Editing a minibinder against a pyridoxamine 5'-phosphate oxidase domain

The target was a pyridoxamine 5'-phosphate oxidase N-terminal domain-containing protein from the Parcubacteria group: MISPGLKKFIESNAMALATVGKNGKPHNIAVAYVKVVEGKLVISNAHIKVSIKNIEQNPNVSIAVWNKEWEKACVGFEIVGKAKNYTGEKWFEYVCNMPDNEGYKIKSAIVVTPTKIKKLES

The starting design was a 67-residue helical minibinder: MSLPVRLGLAILRFKSENGVTSPEGIREAAASFARVFLSLEKGVPDPPEDEVRALAEEILREWRKEQ

The site lay mostly on the target's strands. Binder helix 1 ran from target W70 and L120 toward target V20 and N60, while helix 2 ran from target P26, past N28 and A30, to W66. All structures and binding effects here were computed, not measured.

Each mutant was compared with the parent, the best design up to that point, and only improvements were carried forward. Residues belong to the binder unless I assign them to the target.

1. The way I see it, L40->F was a predicted loss for binding. On helix 2, leucine had nestled against target A14, M15, A30 and W66. Phenylalanine lost target M15, suggesting that a broad, rigid ring fitted this hydrophobic patch less well.

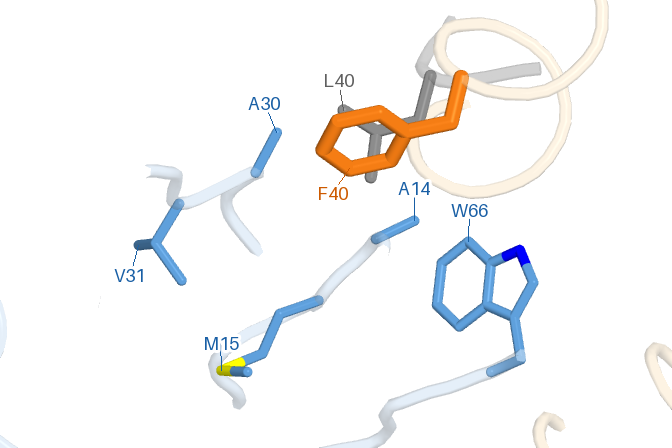
L40->F near target A14, M15, A30 and W66, with the old side chain gray, the new orange and target residues blue. These views use one predicted model apiece and draw its polar contacts as dashes; a bond that most other predictions lack is treated as absent in the text.

2. The predicted outcome for L40->I, E41->Q and R53->E, against the parent, was a gain. Isoleucine kept leucine's partners. Neutral Q41 retained the hydrogen bond to target W66 but traded target W70 for target K68, bonding to its backbone. Position 53, on helix 3, made no lasting contact either way. No edit could be credited alone, and all three were carried forward.

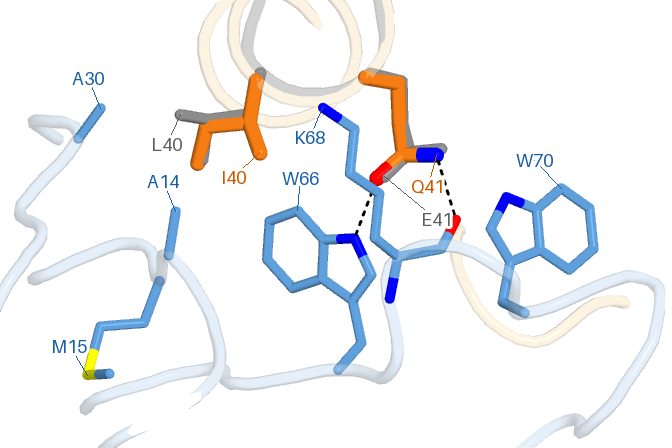
L40->I and E41->Q near target M15, W66, K68 and W70.

3. With F37->M in place, the binder was expected to bind about as well. The helix 2 ring had touched target W66 and W70, whereas methionine reached only the former. A flexible hydrophobic side chain apparently sufficed.

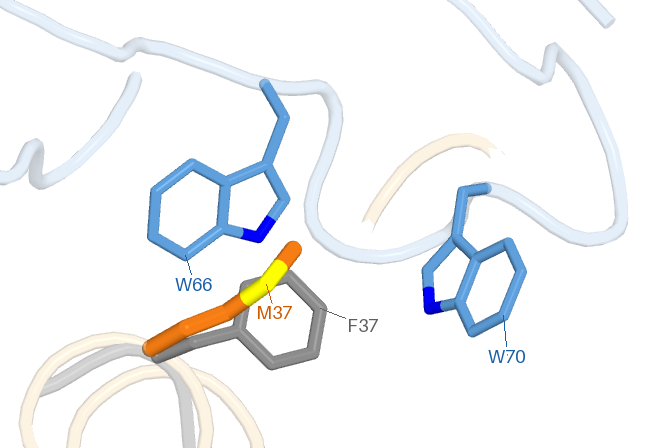
F37->M beside target W66 and W70.

4. When G25->Y went into the binder, predicted affinity rose. Glycine, early in helix 2, had only grazed target P26. Tyrosine lay across target G24, K25 and P26, probably burying surface that glycine could not reach. Although N18 lost a hydrogen bond to target N58, this mutant became the parent.

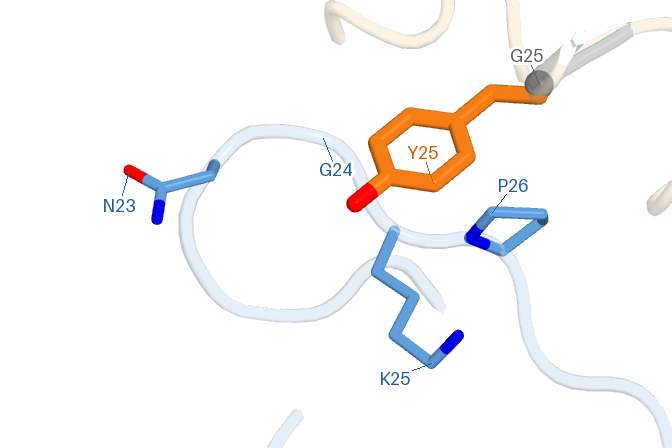
G25->Y beside target G24, K25 and P26.

5. Next came V36->F, which fell far short of the parent in predicted binding. Valine on helix 2 had fitted against target A16, N28, I29 and A30. The ring exchanged target N28 and I29 for target M15 and W66, so I infer that it was too large for valine's niche.

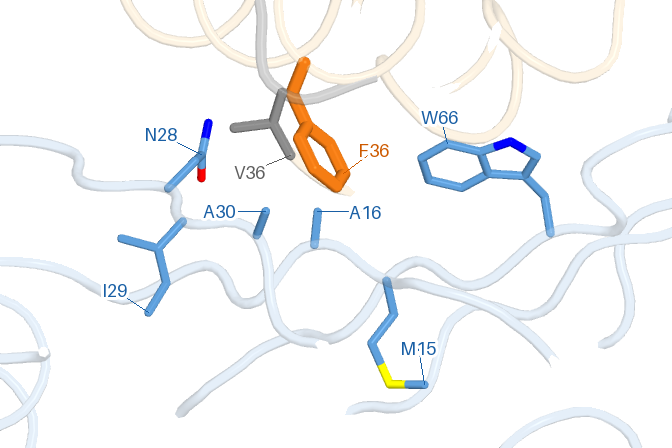
V36->F among target M15, A16, N28, I29, A30 and W66.

6. Per the model, F14->L probably impaired recognition of the target. This helix 1 ring had spanned target A18, N60, V61, S62 and V80. Leucine held only target V61 and S62, suggesting that hydrophobicity without the ring's breadth was insufficient.

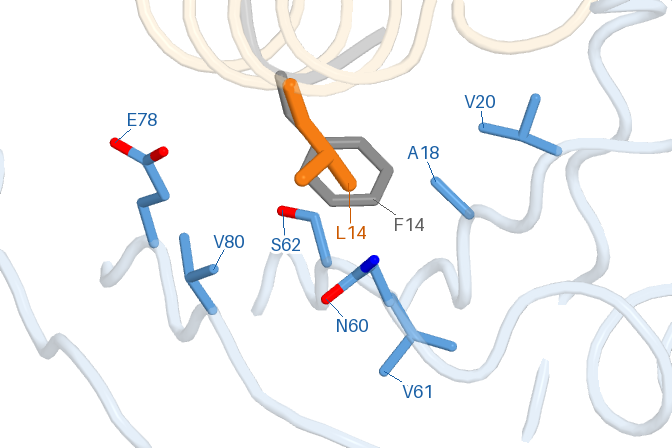
F14->L against target A18, N60, V61, S62 and V80.

7. As I read it, L3->S, A29->E and I40->V together were a large predicted loss. L3 had touched target W70, C74, V75, G76 and L120, but small, polar serine kept only target C74. Valine lost target M15 and A30, while glutamate stayed against target P26 and hydrogen-bonded to target N28. Thinner hydrophobic packing was a plausible cause, though the edits were not separated.

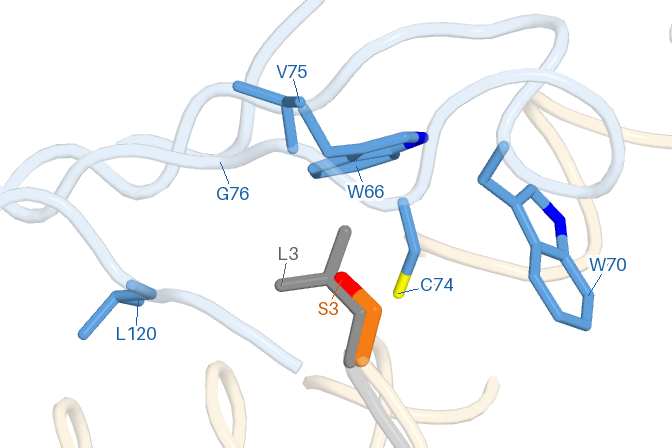
L3->S near target W70, C74, V75, G76 and L120.

8. The computed outcome for E28->Q, relative to the parent, was a wash. Glutamine gave up helix 2's salt bridge to target K25 and scarcely reached target P26. The charge pair apparently contributed little, as is common when water competes for both partners.

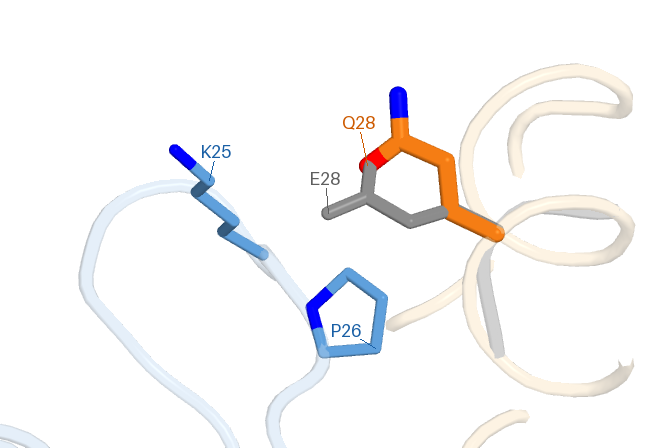
E28->Q beside target K25 and P26.

9. With N18->Y in place, predicted binding stayed about the same. At the end of helix 1, tyrosine still leaned on target N60 but lost asparagine's hydrogen bond to it. That bond was perhaps dispensable, or offset by new packing from I11 and F14.

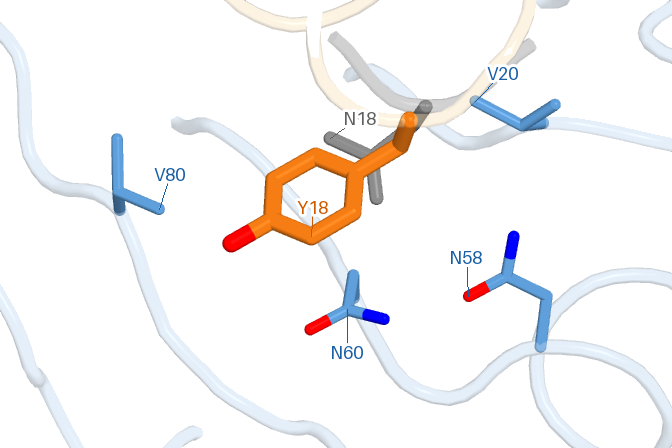
N18->Y near target V20, N58, N60 and V80.

10. When A29->L was introduced, modelled affinity fell. Alanine on helix 2 had rested against target P26, its backbone hydrogen-bonded to target N28. Leucine kept the packing but lost the bond, and contacts shifted at F14 and K15. Its bulk may have disturbed a close approach.

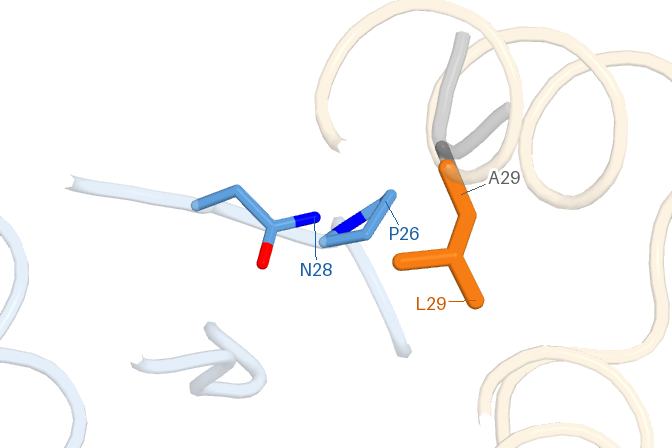
A29->L beside target P26 and N28.

11. The mutant carrying I11->V, N18->P and F33->R greatly underperformed the parent in predicted binding. Previously, I11 had skimmed the target's strands, N18 had bonded to target N60, and F33 had touched target A16. The mutant could not be placed reliably, leaving its contacts unknown. Proline might have disrupted helix 1, or arginine might have buried a charge.

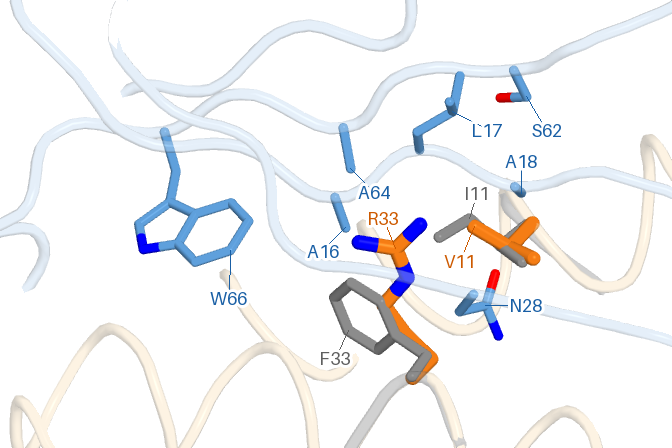
F33->R and I11->V, overlaid on the parent's pose, near target A16, A18, N28 and A64.

12. According to the model, M1->T probably left recognition intact. Both side chains merely brushed target S122, consistent with a chain end that contributed little.

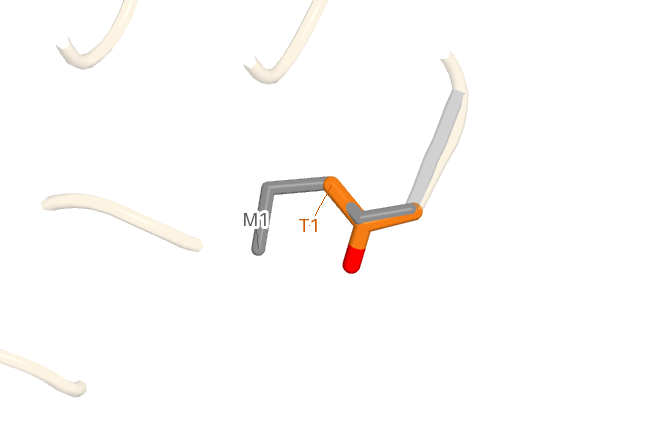
M1->T, with no target residue close enough to draw.

13. To my eye, A29->M was a loss for predicted binding. Like leucine, methionine kept target P26 but lost the backbone hydrogen bond to target N28. Mutant 9 had shed that bond without penalty, so crowding seemed the likelier explanation, even with a flexible side chain.

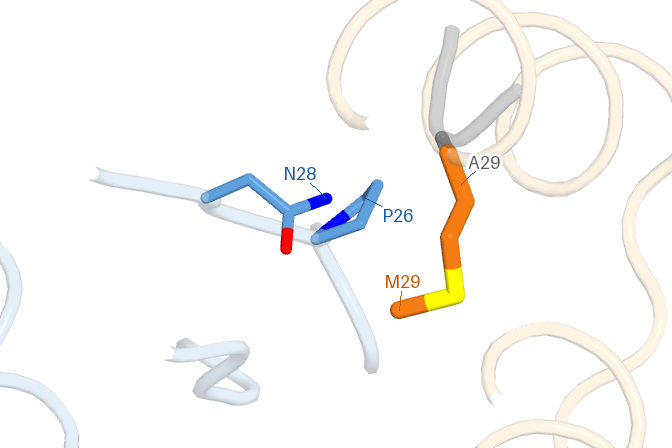
A29->M beside target P26 and N28.

14. For K15->M, the predicted outcome against the parent was a gain. Methionine on helix 1 kept the contact with target P26 while giving up lysine's hydrogen bonds to the backbone of target T19 and H27. F14 and N18 also picked up target V20. Perhaps those bonds had never repaid the cost of stripping water from lysine's charge. This mutant became the parent.

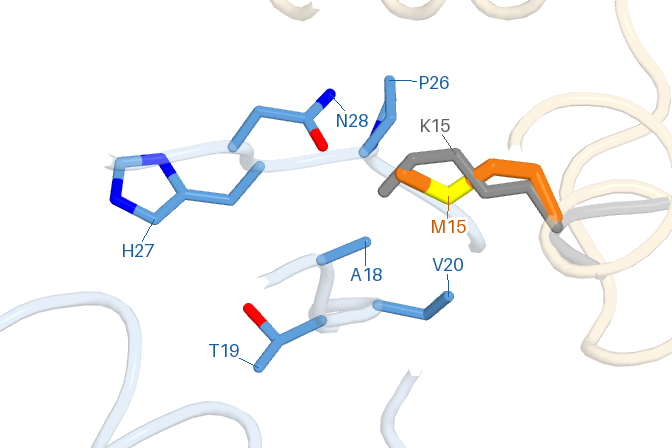
K15->M near target T19, V20, P26 and H27.

15. With P4->F in place, the binder was predicted to hold the target about equally well. Both residues, early in helix 1, met target W70. Contacts elsewhere came and went, and the larger ring brought no evident benefit.

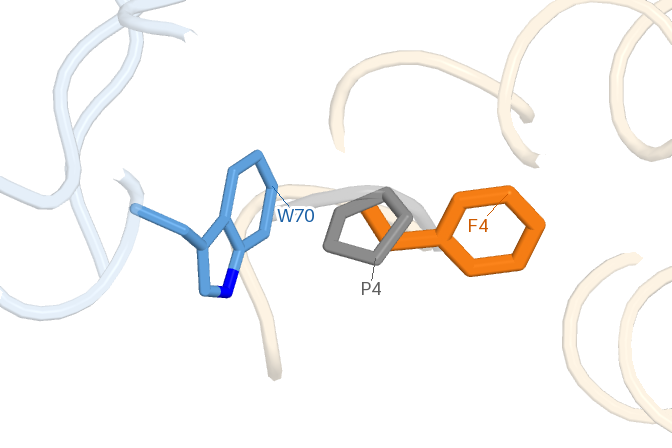
P4->F beside target W70.

16. When L3->I went in, computed affinity held. Isoleucine retained target C74, V75 and L120, and exchanged target W70 and G76 for target E121 and S122. This patch seemed to accept either branching pattern in a hydrophobic residue of that size.

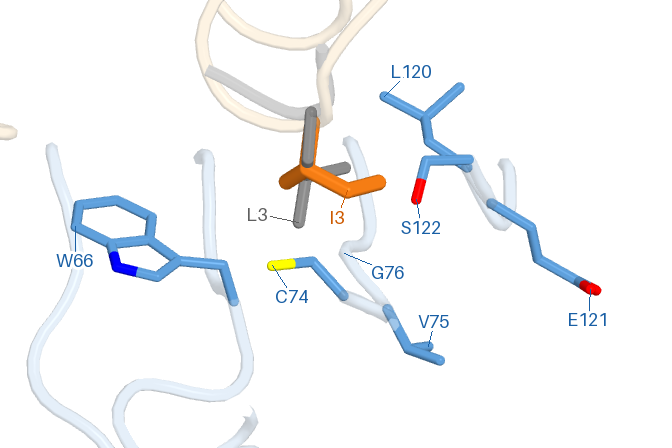
L3->I among target C74, V75, G76, L120, E121 and S122.

17. Then came F33->L, which matched the parent in predicted binding. This helix 2 position switched from target A16 to target N28. Meanwhile, F37 picked up target A16 and A64, possibly compensating for the missing ring.

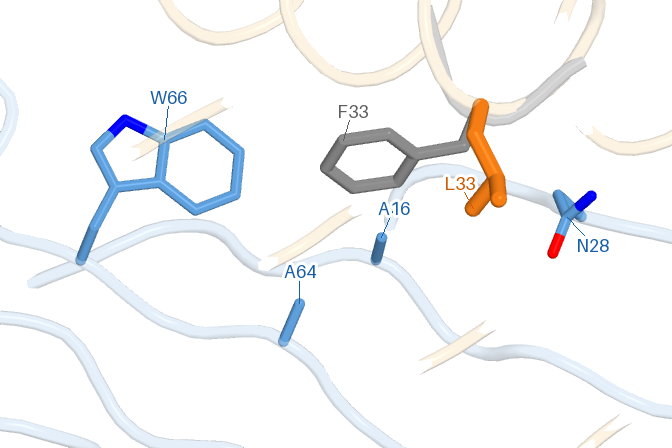
F33->L near target A16, N28, A64 and W66.

18. Per the model, the binder edit M15->A probably left recognition unchanged. Alanine lost target P26 and only grazed target V20. This suggested that the earlier gain here owed more to removing lysine than to methionine's packing.

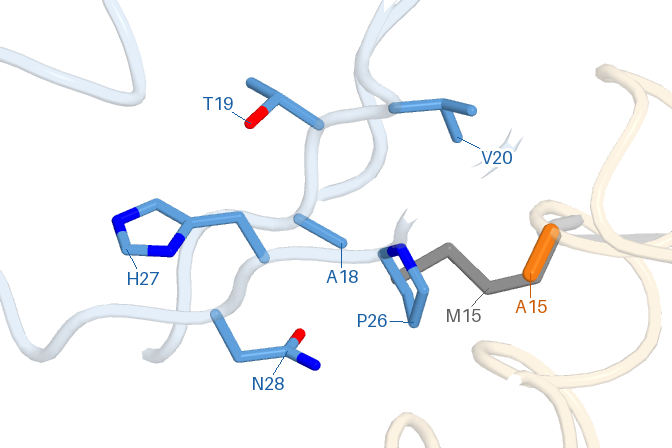
Binder M15->A near target T19, V20, P26 and H27.

19. The way I see it, A10->E was a non-event for predicted binding. Alanine on helix 1 had touched target E78. Glutamate added a salt bridge to target K118 but brought its negative charge close to target E78, so attraction and repulsion may have cancelled.

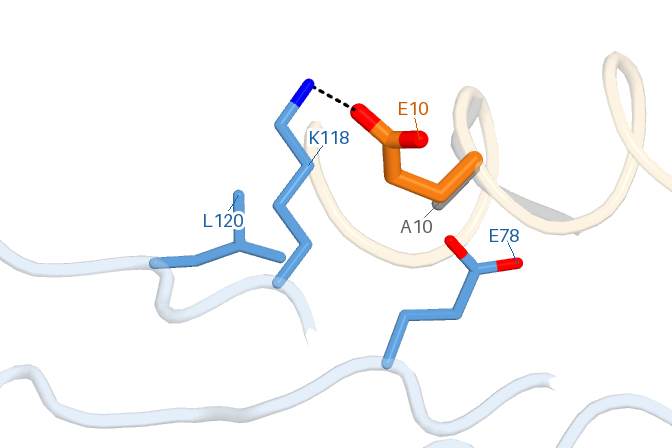
A10->E near target E78, K118 and L120.

The best design overall was mutant 14: MSLPVRLGLAILRFMSENGVTSPEYIREAAASFARVFLSIQKGVPDPPEDEVEALAEEILREWRKEQ

It carried K15->M, G25->Y, L40->I, E41->Q and R53->E. Its interface was modelled with confidence, and its predicted binding was far better than the starting design's.

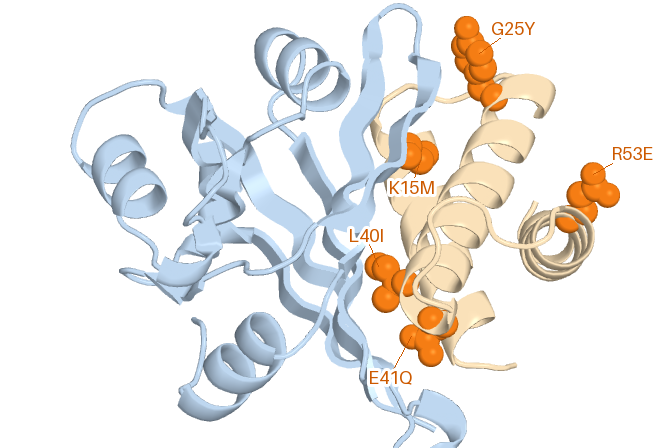
The final complex, with the target pale blue, the binder pale orange and side chains differing from the start as orange spheres.

What did this target want from a binder? On helix 1, the predictions favored leucine or isoleucine at position 3, against target V75 and L120, and a broad aromatic ring at 14, over target N60, V61 and S62. At 15, they preferred uncharged methionine or alanine to lysine, despite lysine's hydrogen bonds.

On helix 2, they favored tyrosine at 25 across target G24 to P26, small alanine at 29, and compact valine at 36. Near target W66, position 37 accepted phenylalanine or methionine, and 40 suited leucine or isoleucine, the latter arriving only alongside Q41 and E53. Positions 1, 4, 10, 18, 28 and 33 tolerated the single edits tried.

The predictions argued against extra bulk at 29, phenylalanine at 36 or 40, and replacing the ring at 14 with leucine. They also strongly disfavored two combinations: S3 with E29 and V40, and V11 with P18 and R33. Overall, they favored wide hydrophobic coverage where the target appeared to offer room, and small side chains where the helix already lay close.